# Substitutions in a minibinder against a SET domain methyltransferase

The target was a SET domain-containing protein-lysine N-methyltransferase.

Target sequence: MTVYIDAAPGKGRGMFAAKDFKEGEVIEVCPVIPVPKDQWEIMDTTVLSHYLFEWGENEDEVAVCLGYGSIYNHSHEPNAEFDTDIPAQTIVFTAIRNIKKGEEICTDYQWEVDDPSTPEWFKNGHKKNEGKEEEKKE

Starting binder: GPPPFDAKRASVEMLEVLERLKNFVNDEELKLVEDLQKRAEALYNAETMTNIEKRLVWLKIKRDLQKVFAKVEASR

Computed backbone of the complex, before any changes:
């Protein structure tokens, strides 16, 4: 057993490390069930719509993630990431830093505009010429 | 579990970011930002789209925004 479900305070249940994971180590390979577009309206009426993952070569489809893939919670400081493997019809969860046994495993759902990938020059909220501030220190 | 996707809130946040980004871009990049704004406004006003469709549209806008960030960074 490499992961387990337990209570995650304030989040219901979550996924936890049953052993140490090293950065880059695969946590879980989850098969998926793609959801045809003609079923999306009905899917929106169900709780499953909250657990769907982006899918497809153009990221314009959705899929239900099997295994434990739909149970991992979101964090703004994730210790895991997931990637699609379209030919294999899987989503692969991978550690992005060392994870100790007993730690909750979290991913970033990427539902916010401003995230860690936003450039620092833009996060500071200055005009383009304000980025010259560092150059002026010369 | 994840909360439901809130398309109107997400669209408003995207529009605010795009308006501020206009202060950082050249004329070519401005056209890209204005295209993203039109798409985000259409998403905000969408009445016939499923929430799944809205989420996918918003994520595409976000990915394209990341490309604009990279383009502006390369111009610096």
């Amino acid at each position: 057993m490499t992961v387990y479900i337990d209570a995650a305070p304030g989040k219901g249940r979550g996924m936890f490390a049953a052993k140490d994971f090293k950065e880059g180590e695969v946590i879980e390979v989850c098969p998926v069930i793609p959801v045809p577009k003609d079923q999306w309206e009905i899917m929106d009426t169900t709780v499953l719509s909250h657990y769907l993952f982006e899918w497809g070569e153009n990221e314009d489809e959705v899929a239900v993630c099997l295994g434990y893939g739909s149970i991992y919670n979101h964090s703004h400081e994730p210790n895991a990431e997931f990637d699609t493997d379209i030919p294999a019809q899987t989503i692969v969860f991978t550690a992005i830093r060392n994870i100790k046994k007993g730690e909750e495993i979290c991913t970033d759902y990427q539902w916010e505009v401003d995230d860690p990938s936003t450039p620092e020059w833009f996060k500071n909220g200055h005009k383009k010429n304000e980025g010259k501030e560092e150059e002026k220190k010369e | 579990g994840p909360p439901p996707f809130d398309a109107k809130r997400a669209s408003v946040e995207m529009l605010e970011v795009l308006e501020r980004l206009k202060n950082f871009v050249n004329d070519e990049e401005l056209k890209l930002v204005e295209d993203l704004q039109k798409r985000a406004e259409a998403l905000y006003n969408a009445e016939t789209m499923t929430n799944i469709e809205k989420r996918l549209v918003w994520l595409k806008i976000k990915r394209d925004l990341q490309k604009v960030f990279a383009k502006v960074e390369a111009s610096r």

All structures and binding outcomes here were computed, and none was measured.

Design 1. L21F replaced binder Leu21, which lay in helix 1 against target Trp121 and Phe122. The substitution was predicted to be tolerated. Phe21 kept both partners, suggesting that either hydrophobic side chain suited this aromatic patch. The starting binder remained the working design.

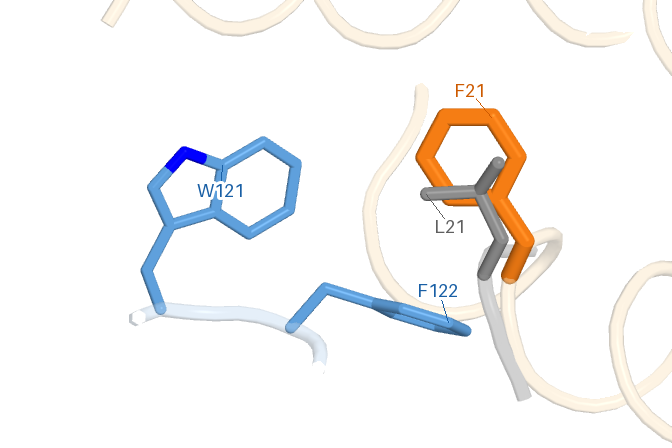
L21F beside target Trp121 and Phe122, with the old side chain gray, the new one orange and target residues blue. Dashes in these pictures mark polar contacts in a single prediction; only those that persist from model to model count as bonds in the text.

Design 2. In R20L+F24Y+W58F, Arg20 had hydrogen-bonded to the target's Phe122 backbone, Phe24 had touched Trp121, Phe122 and His126, and Trp58 had covered Gln110 through Val113. Predicted affinity was essentially unchanged. Leu20 lost the hydrogen bond and Phe58 covered less, while Tyr24 bonded to the target's Gly125 and His126 backbone, possibly compensating.

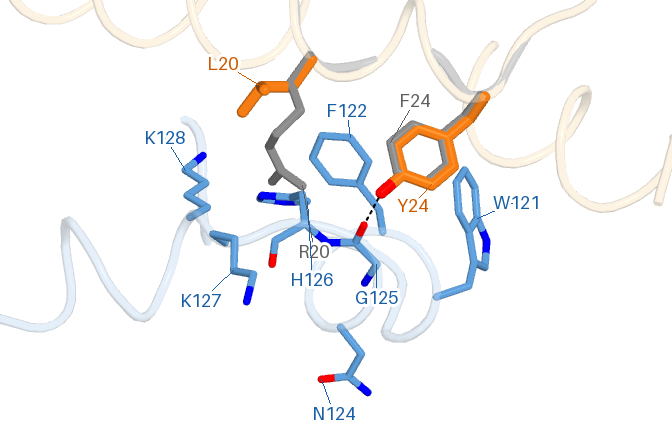
F24Y and R20L near target Trp121, Phe122, Gly125 and His126.

Design 3. N23L+N51S+W58F altered the peripheral Asn23, the backbone-bonded partner of target Asp44 (Asn51), and Trp58 again. The modelled interaction held steady. Leu23 reached target Lys127, Ser51 added a side-chain bond to Asp44, and Phe58 retained Trp111 through Val113. A smaller aromatic ring apparently sufficed at 58.

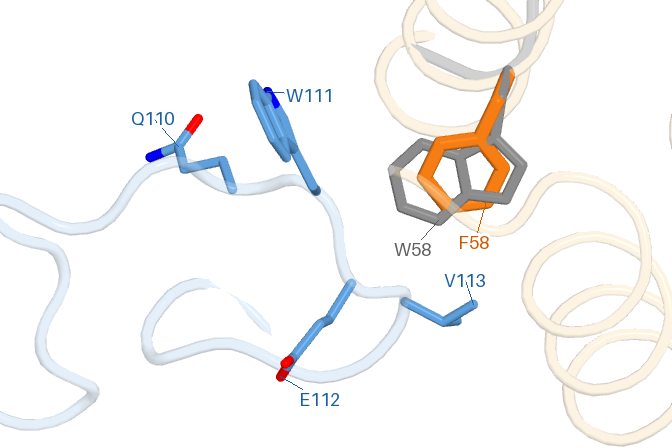
W58F beside target Gln110, Trp111, Glu112 and Val113.

Design 4. E53A+L56Y+Q66T changed helix 3, where Glu53 formed a salt bridge with target Lys37, Leu56 rested on Trp40, Asp60 and Val62, and Gln66 hydrogen-bonded to Ser117. The modelled interaction got weaker. Ala53 and Thr66 lost those polar links, and Tyr56 left target Trp40 and Val62 for Glu54, Glu59 and Asp60. Its new backbone hydrogen bonds probably did not repay these losses.

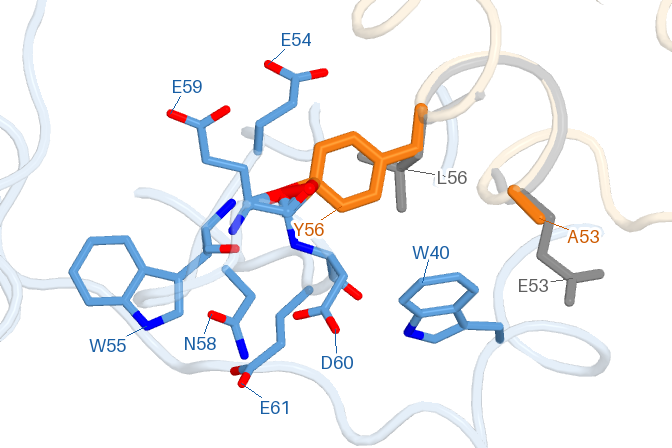
L56Y and E53A near target Trp40, Glu54, Glu59 and Asp60.

Design 5. E13D+I52F+E73N involved Ile52, which nestled among target Trp40, Met43, Asp44, Leu52 and Val62. Glu13 had grazed target Val113, and Glu73 had hydrogen-bonded to Trp121. The set was expected to reduce affinity. Asp13 and Asn73 behaved like their predecessors, but Phe52 lost a backbone hydrogen bond to target Asp44, perhaps because its ring displaced the start of helix 3.

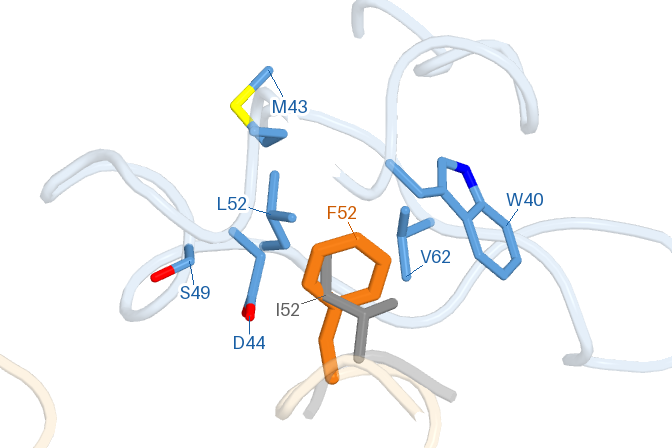
I52F among target Trp40, Met43, Asp44, Leu52 and Val62.

Design 6. P3N replaced Pro3, which touched target Trp111 from the binder's N-terminal loop. The modelled interaction got stronger, and this became the working design. Asn3 hydrogen-bonded to target Trp111, contacted Tyr109 and paired backbones with His50, while binder Gly1 gained backbone bonds to target Ser70, Ile71 and Tyr72. Unlike proline, asparagine has a backbone NH and a polar side chain, which probably helped seat the loop.

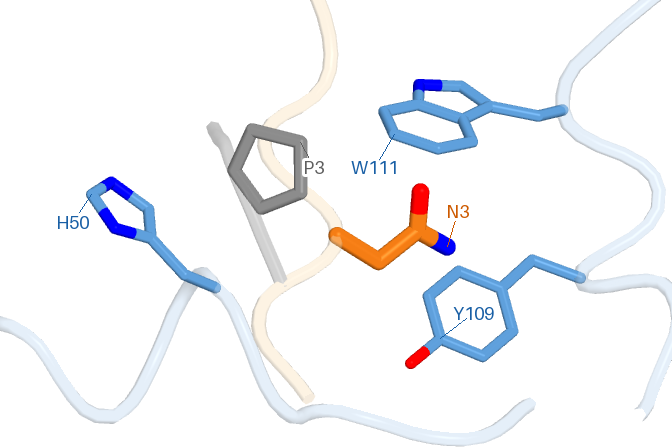
P3N beside target His50, Tyr109 and Trp111, with the old binder laid onto the new pose.

Design 7. P2I+I52W+L56S replaced Pro2, which touched target Tyr51, and both Ile52 and Leu56, which shared target Trp40 and Val62. A large loss was predicted, and the binder could not be placed reliably. Bulk at 52 and a small polar residue at 56 may have spoiled the hydrophobic fit.

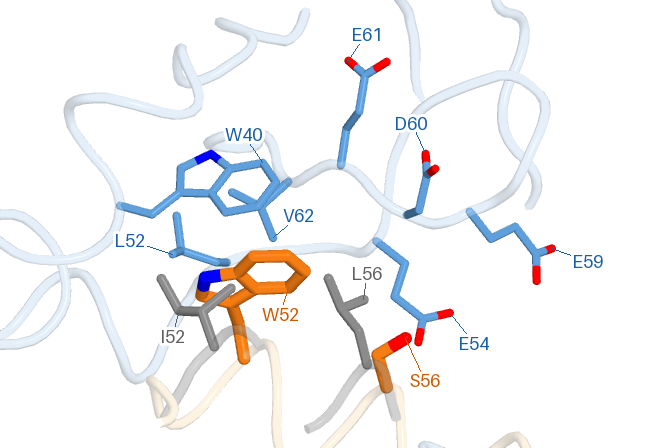
I52W and L56S near target Trp40, Leu52 and Val62.

Design 8. P2L+N51R+E53R altered the residues contacting target Tyr51, Asp44 and Lys37, respectively. The combination was predicted to be damaging. Leu2 and Arg51 both reached target His50, but Arg53 lost the salt bridge. Placing a positive charge near target Lys37 was a plausible cause.

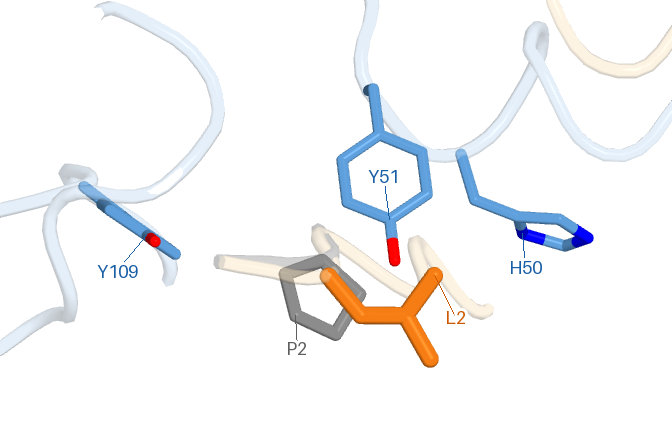
P2L beside target His50, Tyr51 and Tyr109.

Design 9. K62V removed a lysine that hydrogen-bonded to the target's Gln110 and Glu112 backbone and paired with Asp115. Neither gain nor loss was predicted. Val62 of the binder touched only target Trp111, so the polar links appeared dispensable or were offset by this packing. The working design kept its lysine.

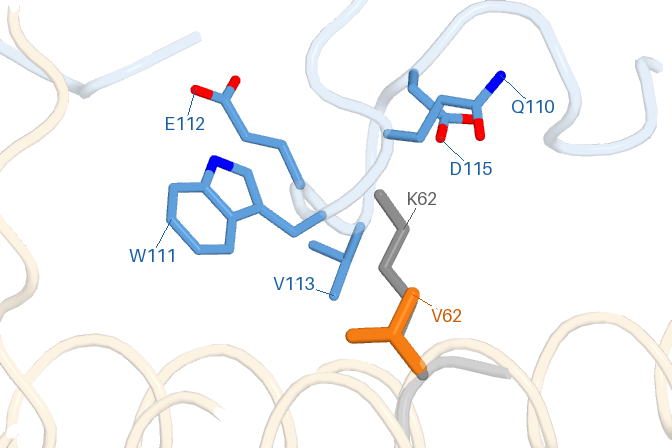
K62V near target Gln110, Trp111, Glu112 and Asp115.

Design 10. R20M+T50R+I52M replaced Arg20 at target Phe122, Thr50 at Glu41, and Ile52 in the hydrophobic site by Trp40. The set was expected to reduce affinity sharply. No dependable binding arrangement emerged, leaving the cause open, although flexible methionine may have fitted that site less well than branched isoleucine.

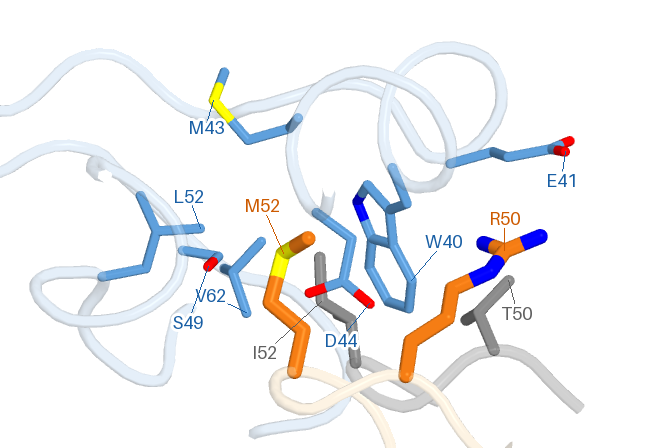
I52M and T50R near target Trp40, Glu41, Met43 and Asp44.

Design 11. R9E+N51H+E53V changed Arg9, which brushed target Lys137 and Glu138, Asn51 beside Asp44, and Glu53 opposite Lys37. The result was a predicted loss. Glu9 made no lasting contact, His51 added target Ser49 and His50, and Val53 kept only Trp40. As in designs 4 and 8, the missing salt bridge may have contributed.

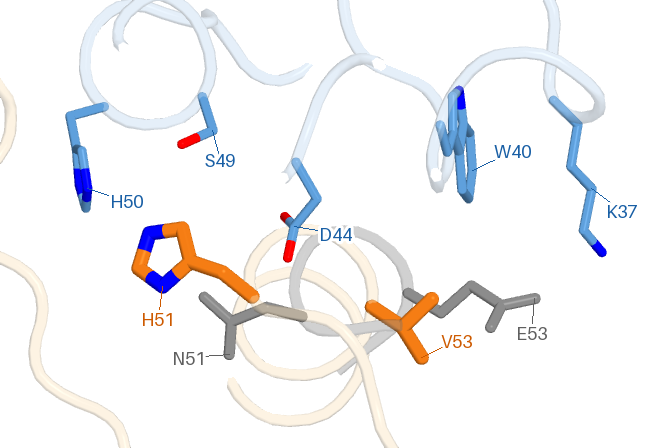
N51H and E53V near target Lys37, Trp40, Asp44 and His50.

Design 12. In E13K+R55L+L56P, Glu13 had grazed target Val113, Arg55 had bonded to the Leu52 backbone, and Leu56 had lain against Trp40 and Val62. The modelled interaction got much weaker. Its geometry was too uncertain to assign contacts, but proline at 56 probably disrupted helix 3.

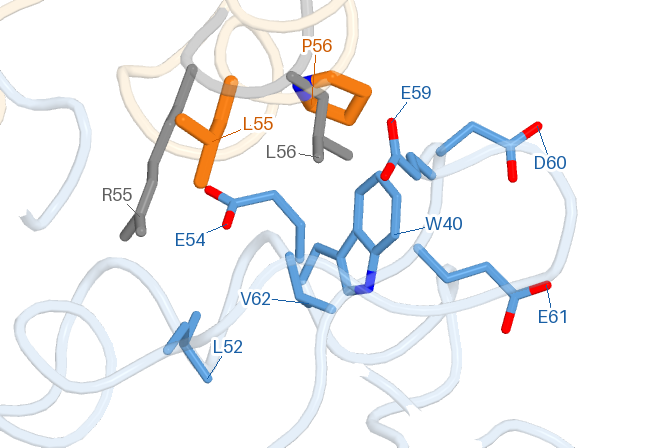
L56P and R55L near target Trp40, Leu52 and Val62, with the variant laid onto the earlier pose.

Design 13. E13R+T50S+F69R altered Glu13 near target Val113, Thr50 on Glu41, and Phe69 against Thr118, Pro119, Trp121 and Phe122. These substitutions were predicted to be tolerated. The binder shifted: Arg13 and Arg20 paired with target Asp115, Arg69 touched Asp114 and Trp121, and Ser50 made only glancing contact. The new salt bridges may have balanced lost packing on target Phe122.

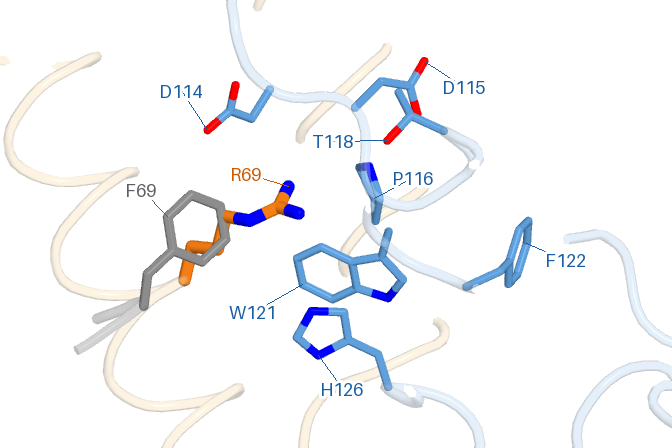
F69R near target Asp114, Trp121 and Phe122.

Design 14. R20Y+R55M+R63K replaced three arginines, which had bonded to the target's Phe122 backbone, Leu52 backbone and Glu59 side chain, respectively. The set was expected to enhance affinity and joined P3N in the working design. Tyr20 lay against target Phe122, Gly125 and His126 and bonded to the Gly125 backbone, Met55 contacted Trp111, and Lys63 bridged Glu54 and Glu59. Added packing and charge pairing could each have helped.

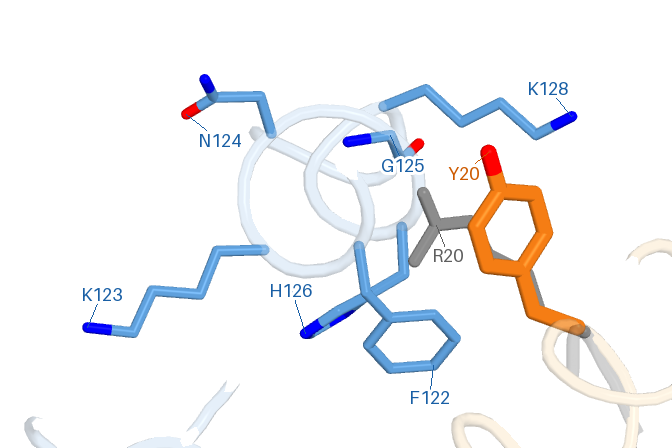
R20Y beside target Phe122, Gly125 and His126.

Design 15. N51D+L56R+W58L changed Asn51 beside target Asp44, Leu56 against Trp40 and Val62, and Trp58 over Trp111 through Val113. The combination was predicted to be severely damaging, and no trustworthy placement was found. Possible causes were repulsion between Asp51 and target Asp44, a charge in the hydrophobic site, and the missing ring at 58.

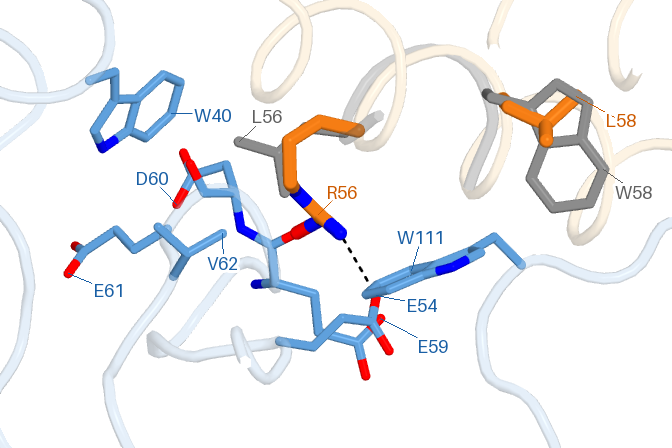
L56R and W58L near target Trp40, Val62 and Trp111.

Design 16. In A10M+F24V+F69Y, Ala10 had lacked a steady partner, Phe24 had touched target Trp121 and Phe122, and Phe69 had touched Thr118, Pro119 and Phe122. A gain was predicted, and all three substitutions entered the working design. Met10 reached target Trp111, Val24 touched Gly125, and Tyr69 kept Phe122 while bonding to the Asp114 backbone. The methionine's reach and the tyrosine's hydroxyl were plausible contributors, though neither was tested alone.

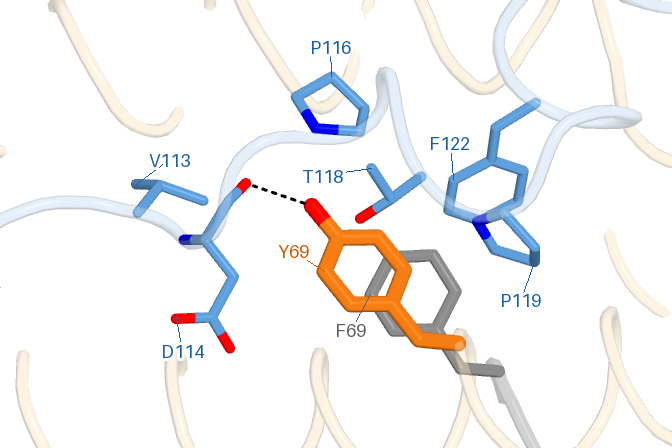
F69Y near target Asp114, Thr118, Pro119 and Phe122.

Design 17. L30F+L59V+Y69R replaced Leu30, which had no regular target contact, Leu59 on target Glu54 and Trp111, and Tyr69 on Asp114 and Phe122. The predicted loss was large. Phe30 remained unengaged, while Val59 and Arg69 only skimmed the target. Arg69 had been tolerated in design 13, so its new surroundings or the accompanying substitutions probably mattered.

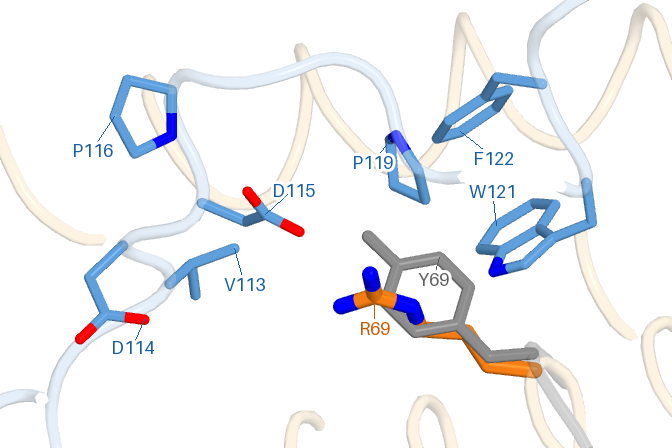
Y69R near target Asp114, Asp115, Pro119 and Phe122.

Design 18. P2V+E53W+W58L altered Pro2 on target Tyr51, Glu53 at Lys37 and Trp40, and Trp58 on Trp111 and Glu112. The modelled interaction weakened greatly. The binder moved, Val2 made only faint contact, Trp53 lost the salt bridge and Leu58 disengaged. Binder Gly1 also lost its backbone bonds, suggesting that several anchors had loosened together.

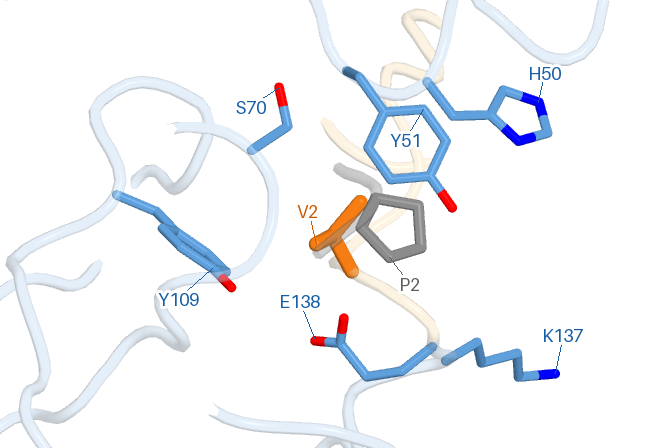
P2V near target His50, Tyr51 and Ser70.

Design 16 was the best overall, carrying P3N+A10M+R20Y+F24V+R55M+R63K+F69Y. Its interface was modelled with confidence, and its predicted binding was far stronger than the starting binder's.

Final binder: GPNPFDAKRMSVEMLEVLEYLKNVVNDEELKLVEDLQKRAEALYNAETMTNIEKMLVWLKIKKDLQKVYAKVEASR

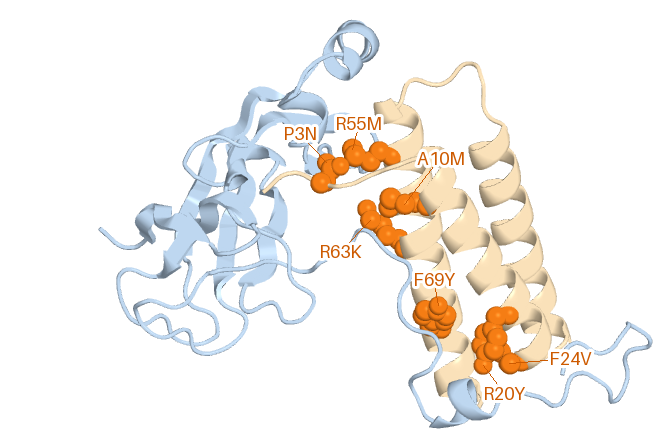
The final complex, with the target pale blue, the binder pale orange and substituted side chains as orange spheres.

The predictions favored an N-terminal loop bonded to the target's His50 and Ser70 through Tyr72 backbone, with binder Asn3 supplying the only gain isolated to one substitution. On helix 3, they favored aliphatic Ile52 and Leu56 against target Trp40 and Val62, acidic Glu53 opposite Lys37, and a basic residue at 63 facing Glu54 and Glu59. Around target Trp111, they favored hydrophobic side chains at binder positions 10, 55 and 59 and an aromatic ring at 58. Binder Leu21 and Tyr69 covered target Phe122, with Tyr20 finally resting on Pro116, while positions 21, 24 and 62 accepted alternatives.

Every design that replaced binder Pro2, Ile52, Glu53 or Leu56, or put leucine at 58, gave a predicted loss. These substitutions always came with others, so their individual costs remained uncertain, but the predictions favored avoiding them.